Redesigning a minibinder for a cyclic nucleotide-binding domain protein

The target was a cyclic nucleotide-binding domain-containing protein from Bacteroidota.

Target sequence: MYAEILRTTGSYLDAEVEIFERMITVREVGKNTVLLQKGDIARSIYCLLEGAVRQYDVIPDAGHNVINLHIAGEWFLNYESLIAQRPSTVFIDTFADSRILEITLDAVHYLTGRSLAFLQLNKVLEGALSRMQFFDQSMTPVEKYRSILENRPGLIQAFPLKTISSFLKVTPETLSRVRNAAARGAIS

Starting minibinder: MIVTIEADGKTYTFDTDRGNVDDDDGMPLEAAKAQLRTLDDLVRQGKGSPEIDLQRFILRQLIAALE

Here is the predicted structure of the unmutated complex.
């Protein structure tokens, strides 16, 4: 059952959990499955139960620009597309075989109409906003890496160096040096 | 649940665990509508932000649920 997933957003009665479980979809998807196509309007909020997910744009002749990475236990969505109901500027895909809980905006509206407790689902949007703003500060590469180690250590294990370096907006060489220095305690 | 919405240094708090005690008597609905109008005005003035967009989204959900 998915009561624990729902209760990460707040307090709910058992009857509310039952309604929630009727409105969600859980599915297994293979590696490299596109969950949101660039140009499409986001309709859903997701929780990653197993696997790995990335949000990225493709820059002609430059490859993938990683906007976000997600690991098991995390809720995820494209914030700007979902909030404004406008075309997404990025893709969302699976980086590994994954199991995903999905809830559509229509289902969220239905749930909120049944109980105002479901306004607590907006904690997911608050989390997405917080992660989107992670790189708005004047953070050094060391500070970015330390934050991942402290707050999201599973991310290091779920993605290769090149993908993490794109996410942090540093070169793979810089990230390698930062990682080595952190391992020696030289940057504490 | 306590739903807290902040704008312009003011805090509005709604207690959803009380059921619909604030149902049609107007205070949380009218407060939500007034706050939404204030935030919409900020966006029209070019003072929007991702945080303001979230508050507007939450307010629309609340208003739709109470109406």
């Amino acid at each position: 059952m998915y009561a624990e997933i729902l209760r990460t957003t707040g307090s709910y009665l058992d009857a509310e959990v039952e309604i929630f479980e009727r409105m969600i979809t859980v599915r297994e998807v293979g590696k490299n499955t596109v969950l949101l196509q660039k140009g499409d309007i986001a309709r859903s909020i997701y929780c990653l139960l197993e696997g790995a997910v990335r949000q990225y744009d493709v820059i002609p002749d430059a490859g993938h620009n990683v906007i976000n990475l997600h690991i098991a236990g995390e809720w995820f969505l494209n914030y700007e597309s979902l909030i404004a109901q406008r075309p997404s500027t990025v893709f969302i895909d699976t980086f590994a075989d994954s199991r995903i809980l999905e809830i559509t905006l229509d289902a969220v509206h239905y749930l909120t109409g049944r109980s105002l407790a479901f306004l607590q689902l907006n904690k997911v949007l608050e989390g997405a906003l917080s992660r989107m703003q992670f790189f708005d500060q004047s953070m050094t590469p060391v500070e970015k890496y330390r934050s991942i180690l402290e707050n999201r250590p599973g991310l290091i294990q779920a993605f290769p160096l090149k993908t993490i370096s794109s996410f942090l907006k540093v070169t793979p060489e810089t990230l390698s040096r930062v990682r080595n220095a952190a391992a020696r305690g030289a940057i504490s | 649940m306590i739903v807290t919405i902040e704008a312009d240094g003011k805090t509005y708090t709604f207690d959803t665990d009380r059921g619909n005690v604030d149902d049609d008597d107007g205070m949380p609905l009218e407060a939500a509508k007034a706050q939404l109008r204030t935030l919409d005005d900020l966006v029209r003035q070019g003072k929007g932000s991702p945080e303001i967009d979230l508050q507007r989204f939450i307010l629309r959900q609340l208003i739709a649920a109470l109406e």

Every structure and every change in binding described here was predicted by computation, and none was confirmed by measurement.

1. For the I58F/L62Q variant, the predicted strength of binding shrank sharply. In the starting design, I58 on the binder's third helix rested against target N122, and binder L62 grazed target L116 and L119. The candidate could not be placed on the target with confidence. A bulky ring at 58 may have crowded the interface, or glutamine may have suited the leucines poorly, but the two effects could not be separated.

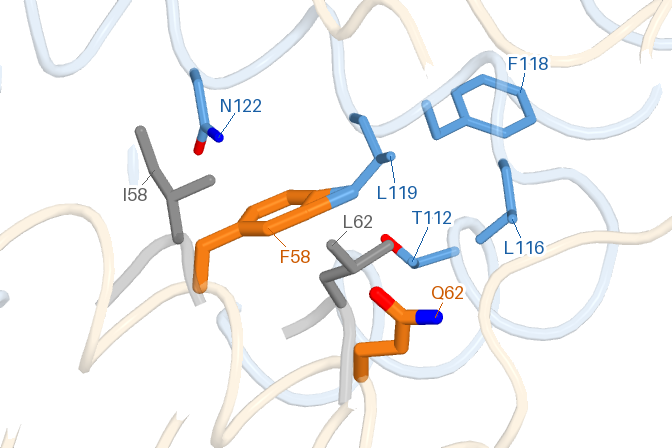
I58F/L62Q near target L116, L119 and N122, with old side chains in gray, new ones in orange and target residues in blue. Here and below, any dashes link polar atoms that lie close in one sampled model; a bond that most other predictions lack is treated as absent in the text.

2. Q61H was expected to weaken binding relative to the starting design. Binder Q61, also on the third helix, had lain against target L119 and hydrogen-bonded to target N122. With histidine there, no reliable pose emerged. Histidine can form hydrogen bonds too, but its shorter, stiffer side chain probably could not reproduce the reach and geometry of glutamine.

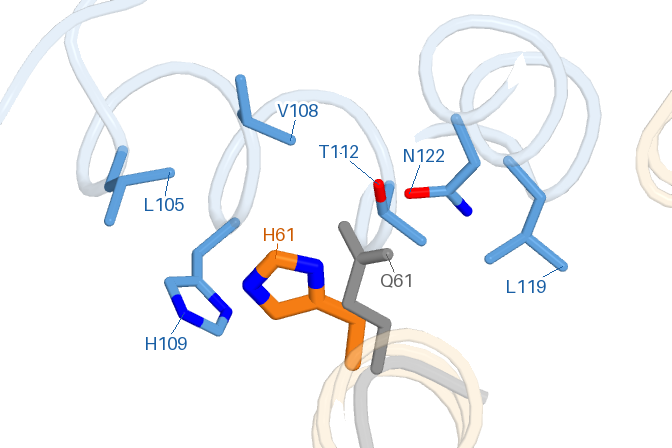
Q61H among target V108, H109, T112, L119 and N122.

3. The E51K candidate was classed as enhancing predicted affinity. Near the start of the third helix, binder E51 had hydrogen-bonded to target Q133, whereas the lysine only brushed target L129. Losing a hydrogen bond does not explain a gain, though removing a negative charge may have helped on a surface that includes target E126. E51K was carried forward.

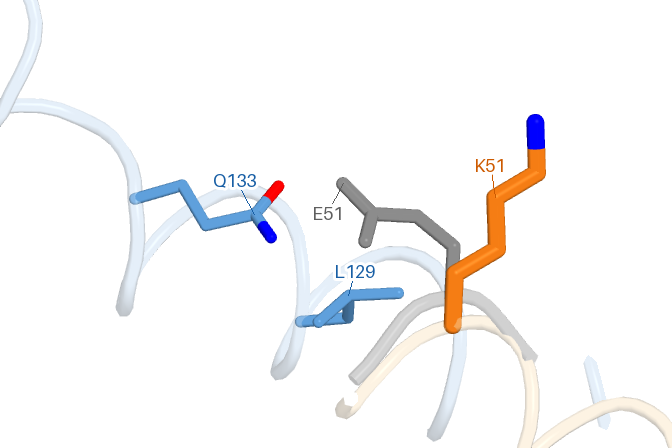
E51K beside target L129 and Q133.

4. The P50G/D53S/L54F variant looked likely to bind far less tightly than the best design so far. All three substitutions fell early in the binder's third helix, where the backbone of P50 had hydrogen-bonded to target Y79, D53 had skimmed target I83, and L54 had sat against target L125 and E126. The modelled binding mode became uncertain. Glycine may have loosened the start of the helix, and phenylalanine may have been too large for the leucine's place, but neither was tested alone.

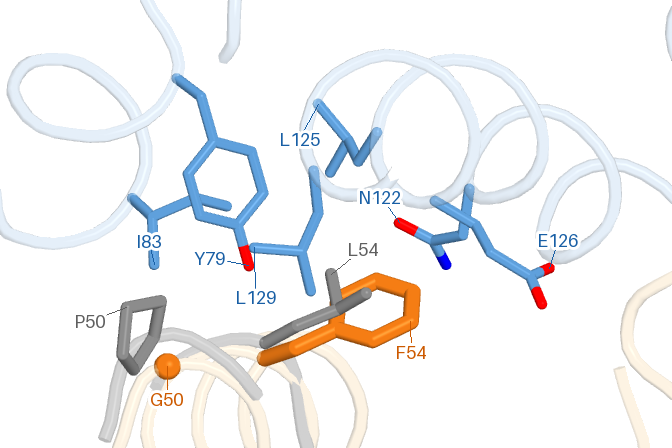
L54F and P50G with target Y79, I83, L125 and E126.

5. The modelled complex suggested that M1F/D53E left binding about where it was in the best design so far. At the binder's N-terminus, M1 had leaned on target L119 and Q120, while F1 lay against target K123 and E126 instead. Binder E53 kept the same glancing contact with target I83 as the aspartate. One set of terminal contacts seemed to have been traded for another of similar value, and neither substitution was kept.

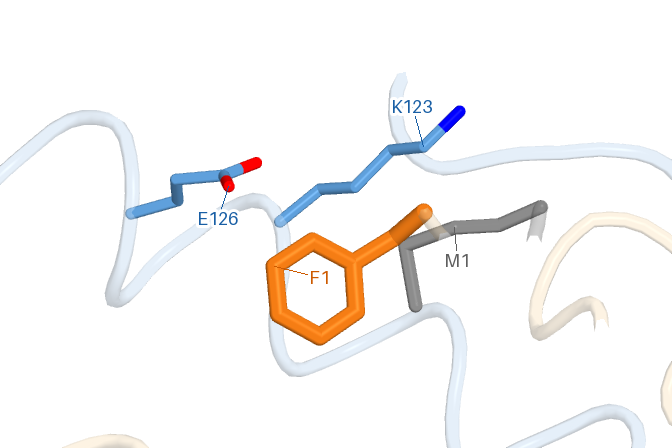
M1F near target K123 and E126, with the old binder laid onto the new pose.

6. The predicted verdict on Q61Y/L62M/A65S was much worse binding. In the best design so far, binder Q61 hydrogen-bonded to target T112 and N122 and touched target L119. Further along the helix, binder L62 grazed target L116 and L119, and binder A65 nestled against target T112. The candidate had no dependable pose. A second ring at position 61 plausibly repeated the trouble seen with histidine, although the other substitutions could have contributed.

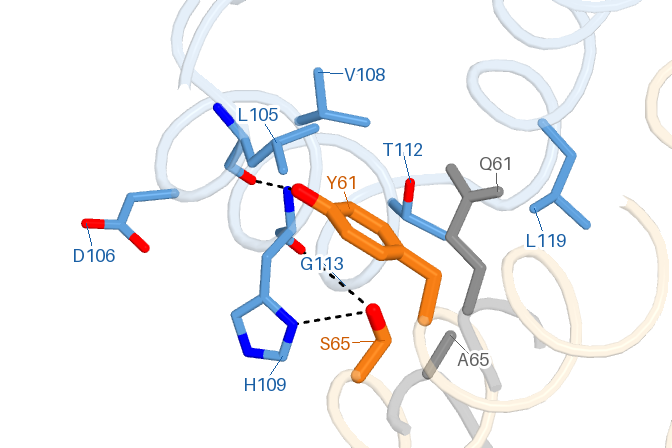
Q61Y and A65S near target H109, T112, G113 and L119.

7. For the P50L/F57K variant, the computed strength of binding fell steeply. Binder F57 had occupied a hydrophobic patch formed by target I83, L105 and L125, and binder P50 had made the backbone hydrogen bond to target Y79. Again, the model could not settle on a complex. Burying a charged lysine among nonpolar side chains is usually costly, which made F57K the natural suspect, but the proline was lost at the same time.

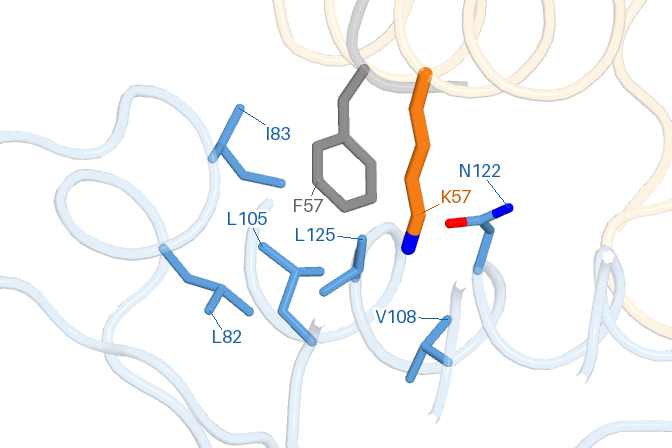
F57K among target I83, L105 and L125, with the variant laid onto the earlier design's pose.

8. G19E/L54A/Q61M was expected to bind more weakly than the best design so far. Binder M61 spread across target V108, H109, T112 and L119, but could not make the glutamine's hydrogen bonds to target T112 and N122. Binder A54 gave up the leucine's packing against target L125 and E126 and only grazed target Y79 and I83. In a binder loop, position 19 swapped a faint contact with target A117 for one with target S11. The methionine's added packing apparently did not offset the losses.

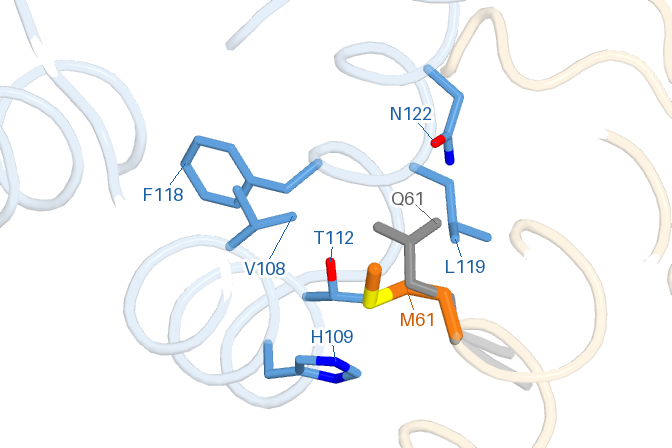
Q61M with target V108, H109, T112, L119 and N122.

9. The G19P/L62K candidate was classed as raising predicted affinity. The binder shifted on the target, and its K62 rested on target L119, which the leucine had only skimmed. Binder P19 brushed target E126 instead of A117. Binder V21 gained packing against target N122 and E126, while binder T16 lost its contact with target L119. Proline may have stiffened the loop in a useful shape, and lysine's long hydrocarbon stem can cover a leucine while leaving its charge in water. Both were carried forward, with the credit undivided.

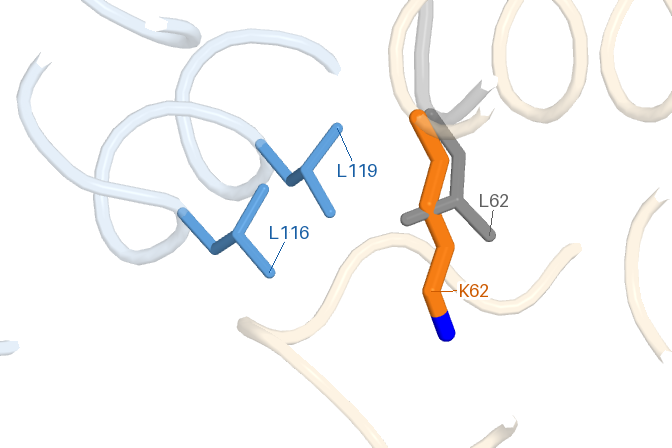
L62K beside target L116 and L119.

10. The D24F/D25L/T38I variant looked likely to bind far more tightly than the best design so far. Neither aspartate, both on the binder's first helix, had made a lasting contact with the target. Now binder L25 lay against target L119 and Q120, binder F24 brushed target L119, and binder L66 picked up target L116. Position 38, on the binder's second helix, stayed out of contact. Replacing two charges with nonpolar side chains probably gave the target's leucines a better cover, though no substitution was isolated. All three were kept.

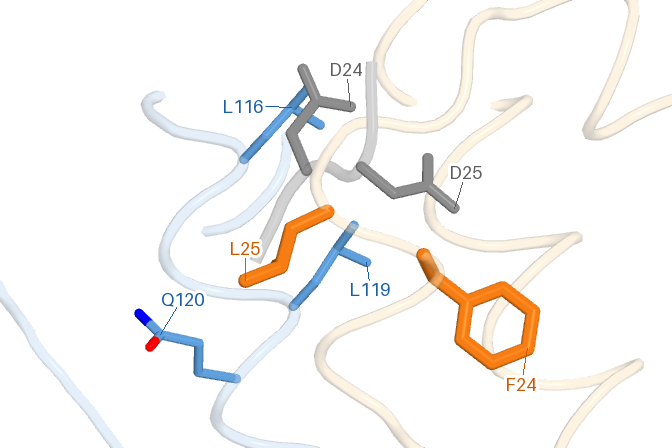
D25L and D24F near target L116, L119 and Q120.

11. The modelled complex suggested that L54V/I58L loosened binding compared with the best design so far. Binder V54 still reached target L125 but no longer E126, while binder L58 touched target N122 as the isoleucine had. Binder P50 traded its backbone hydrogen bond to target Y79 for simple packing. Valine's shorter reach was a plausible cause, in line with the earlier alanine at 54, but a cost from I58L could not be excluded.

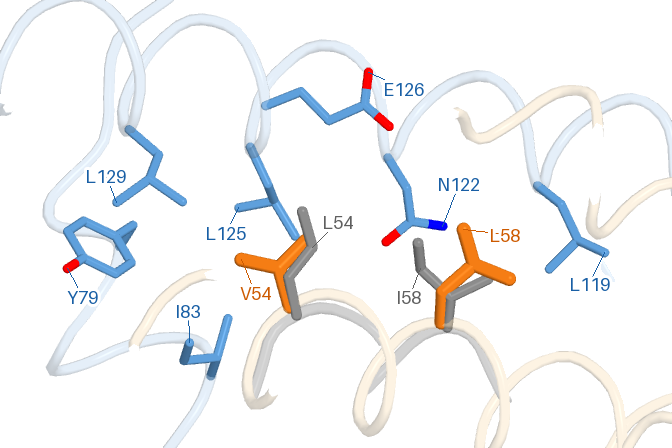
L54V/I58L with target Y79, N122, L125 and E126.

12. The predicted verdict on P28S/R37A/R44E was roughly steady binding. Binder position 28 lay in a loop and positions 37 and 44 on the second helix, and none engaged the target before or after. That probably explained why even a sizeable shift in charge made little difference. The best design so far was unchanged.

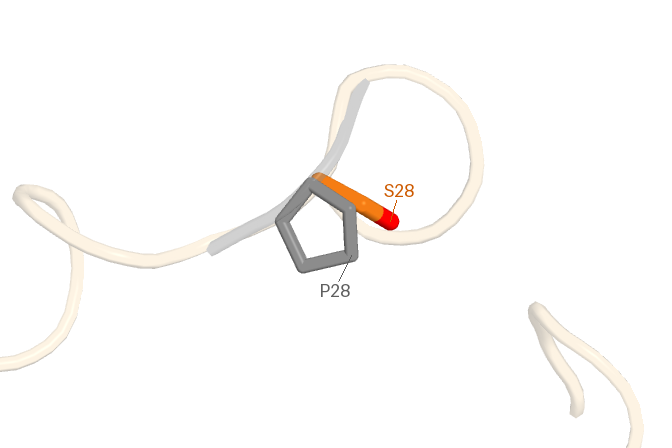
P28S, with no target residue close enough to be drawn.

13. For the V21S/L25P/A31V variant, the predicted strength of binding dropped a long way. Binder V21 had packed against target N122, K123 and E126, with a backbone hydrogen bond to E126. Serine kept that bond and added another to E126, but lost the packing on N122 and K123. Binder P25 retained target L119 and lost Q120, while binder position 31 stayed clear of the target. The extra hydrogen bond apparently could not make up for the lost packing, and proline may also have distorted the first helix.

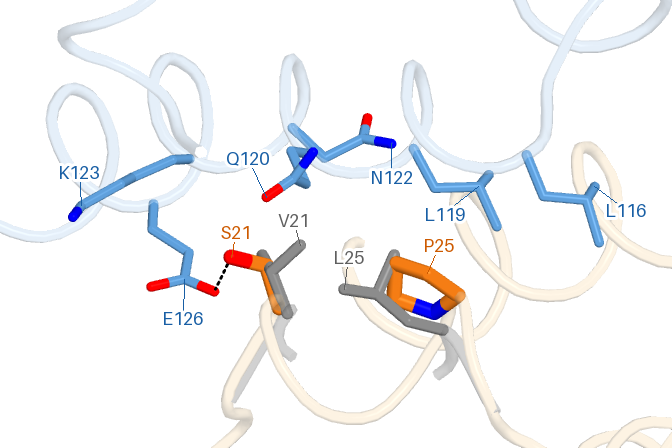
V21S and L25P near target L119, Q120, N122, K123 and E126.

14. R37A on its own was expected to leave binding essentially as it was. Neither arginine nor alanine at this second-helix position made a persistent contact with the target, which fitted the earlier neutral result that included it. The substitution was not adopted from this candidate.

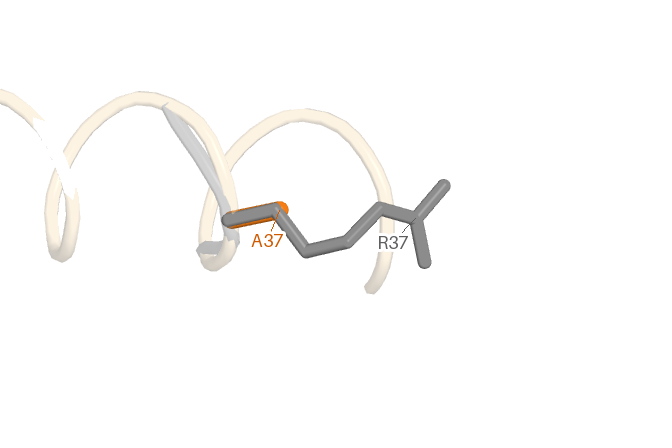
R37A, with no target residue near enough to be shown.

15. The Q35A/R37A/K51S candidate was classed as enhancing predicted affinity over the best design so far. Binder positions 35 and 37 remained out of contact, and binder S51 only grazed target L129, on which the lysine had by then been resting. Elsewhere, binder N20 gained a hydrogen bond to target K123, and binder V21 exchanged packing on target E126 for L119. Since R37A alone had been neutral, the gain presumably involved Q35A or K51S, though their own contacts did not explain it. All three were carried forward.

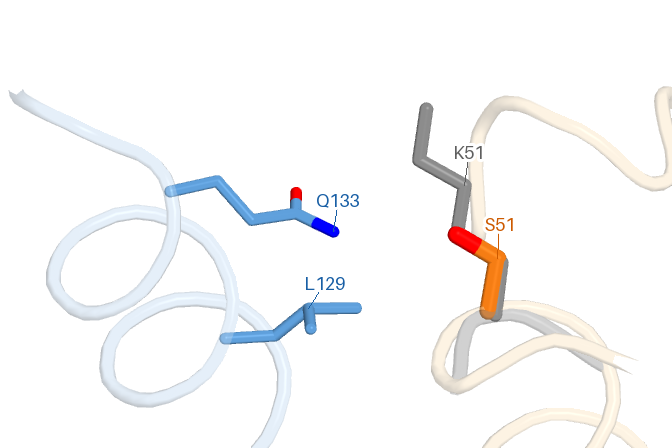
K51S beside target L129 and Q133.

That last candidate was the best overall and was predicted to bind far better than the starting design, with a confidently modelled interface. It differed from the start by G19P/D24F/D25L/Q35A/R37A/T38I/E51S/L62K.

Final minibinder: MIVTIEADGKTYTFDTDRPNVDDFLGMPLEAAKAALAILDDLVRQGKGSPSIDLQRFILRQKIAALE

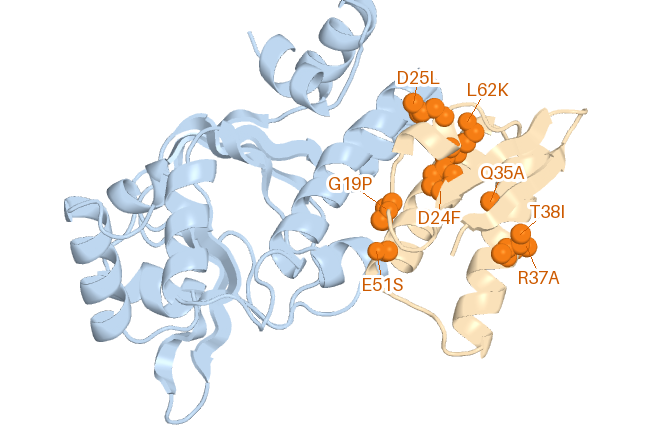
The whole final complex, with the target in pale blue, the binder in pale orange and the side chains that differ from the start as orange spheres.

For this target, the predictions favor a binder whose third helix carries the core of the interface. That means an aromatic F57 against target I83, L105 and L125, a leucine at 54 against target L125 and E126, and I58 against target N122. Binder Q61 supplies a hydrogen bond to target N122, and the backbone of binder P50 supplies one to target Y79. Toward the end of that helix, K62, a small A65 and L66 cover target L119, T112 and L116, respectively.

The predictions also favor a second contact area on the binder's first helix, with nonpolar V21 and L25 around target L119. Beside them, binder N20 hydrogen-bonds to target K123 and binder D22 forms a salt bridge with it. At binder position 51, lysine or serine is preferred to glutamate, while the tested second-helix positions make no steady contact and seem fairly tolerant.

The clearest single change to avoid is histidine at binder position 61. On the less certain evidence of combined substitutions, the predictions also disfavor tyrosine or methionine at 61, a charge at 57, a larger or smaller residue at 54, a ring at 58, losing the proline at 50, serine at 21, proline at 25, and keeping the aspartates at 24 and 25.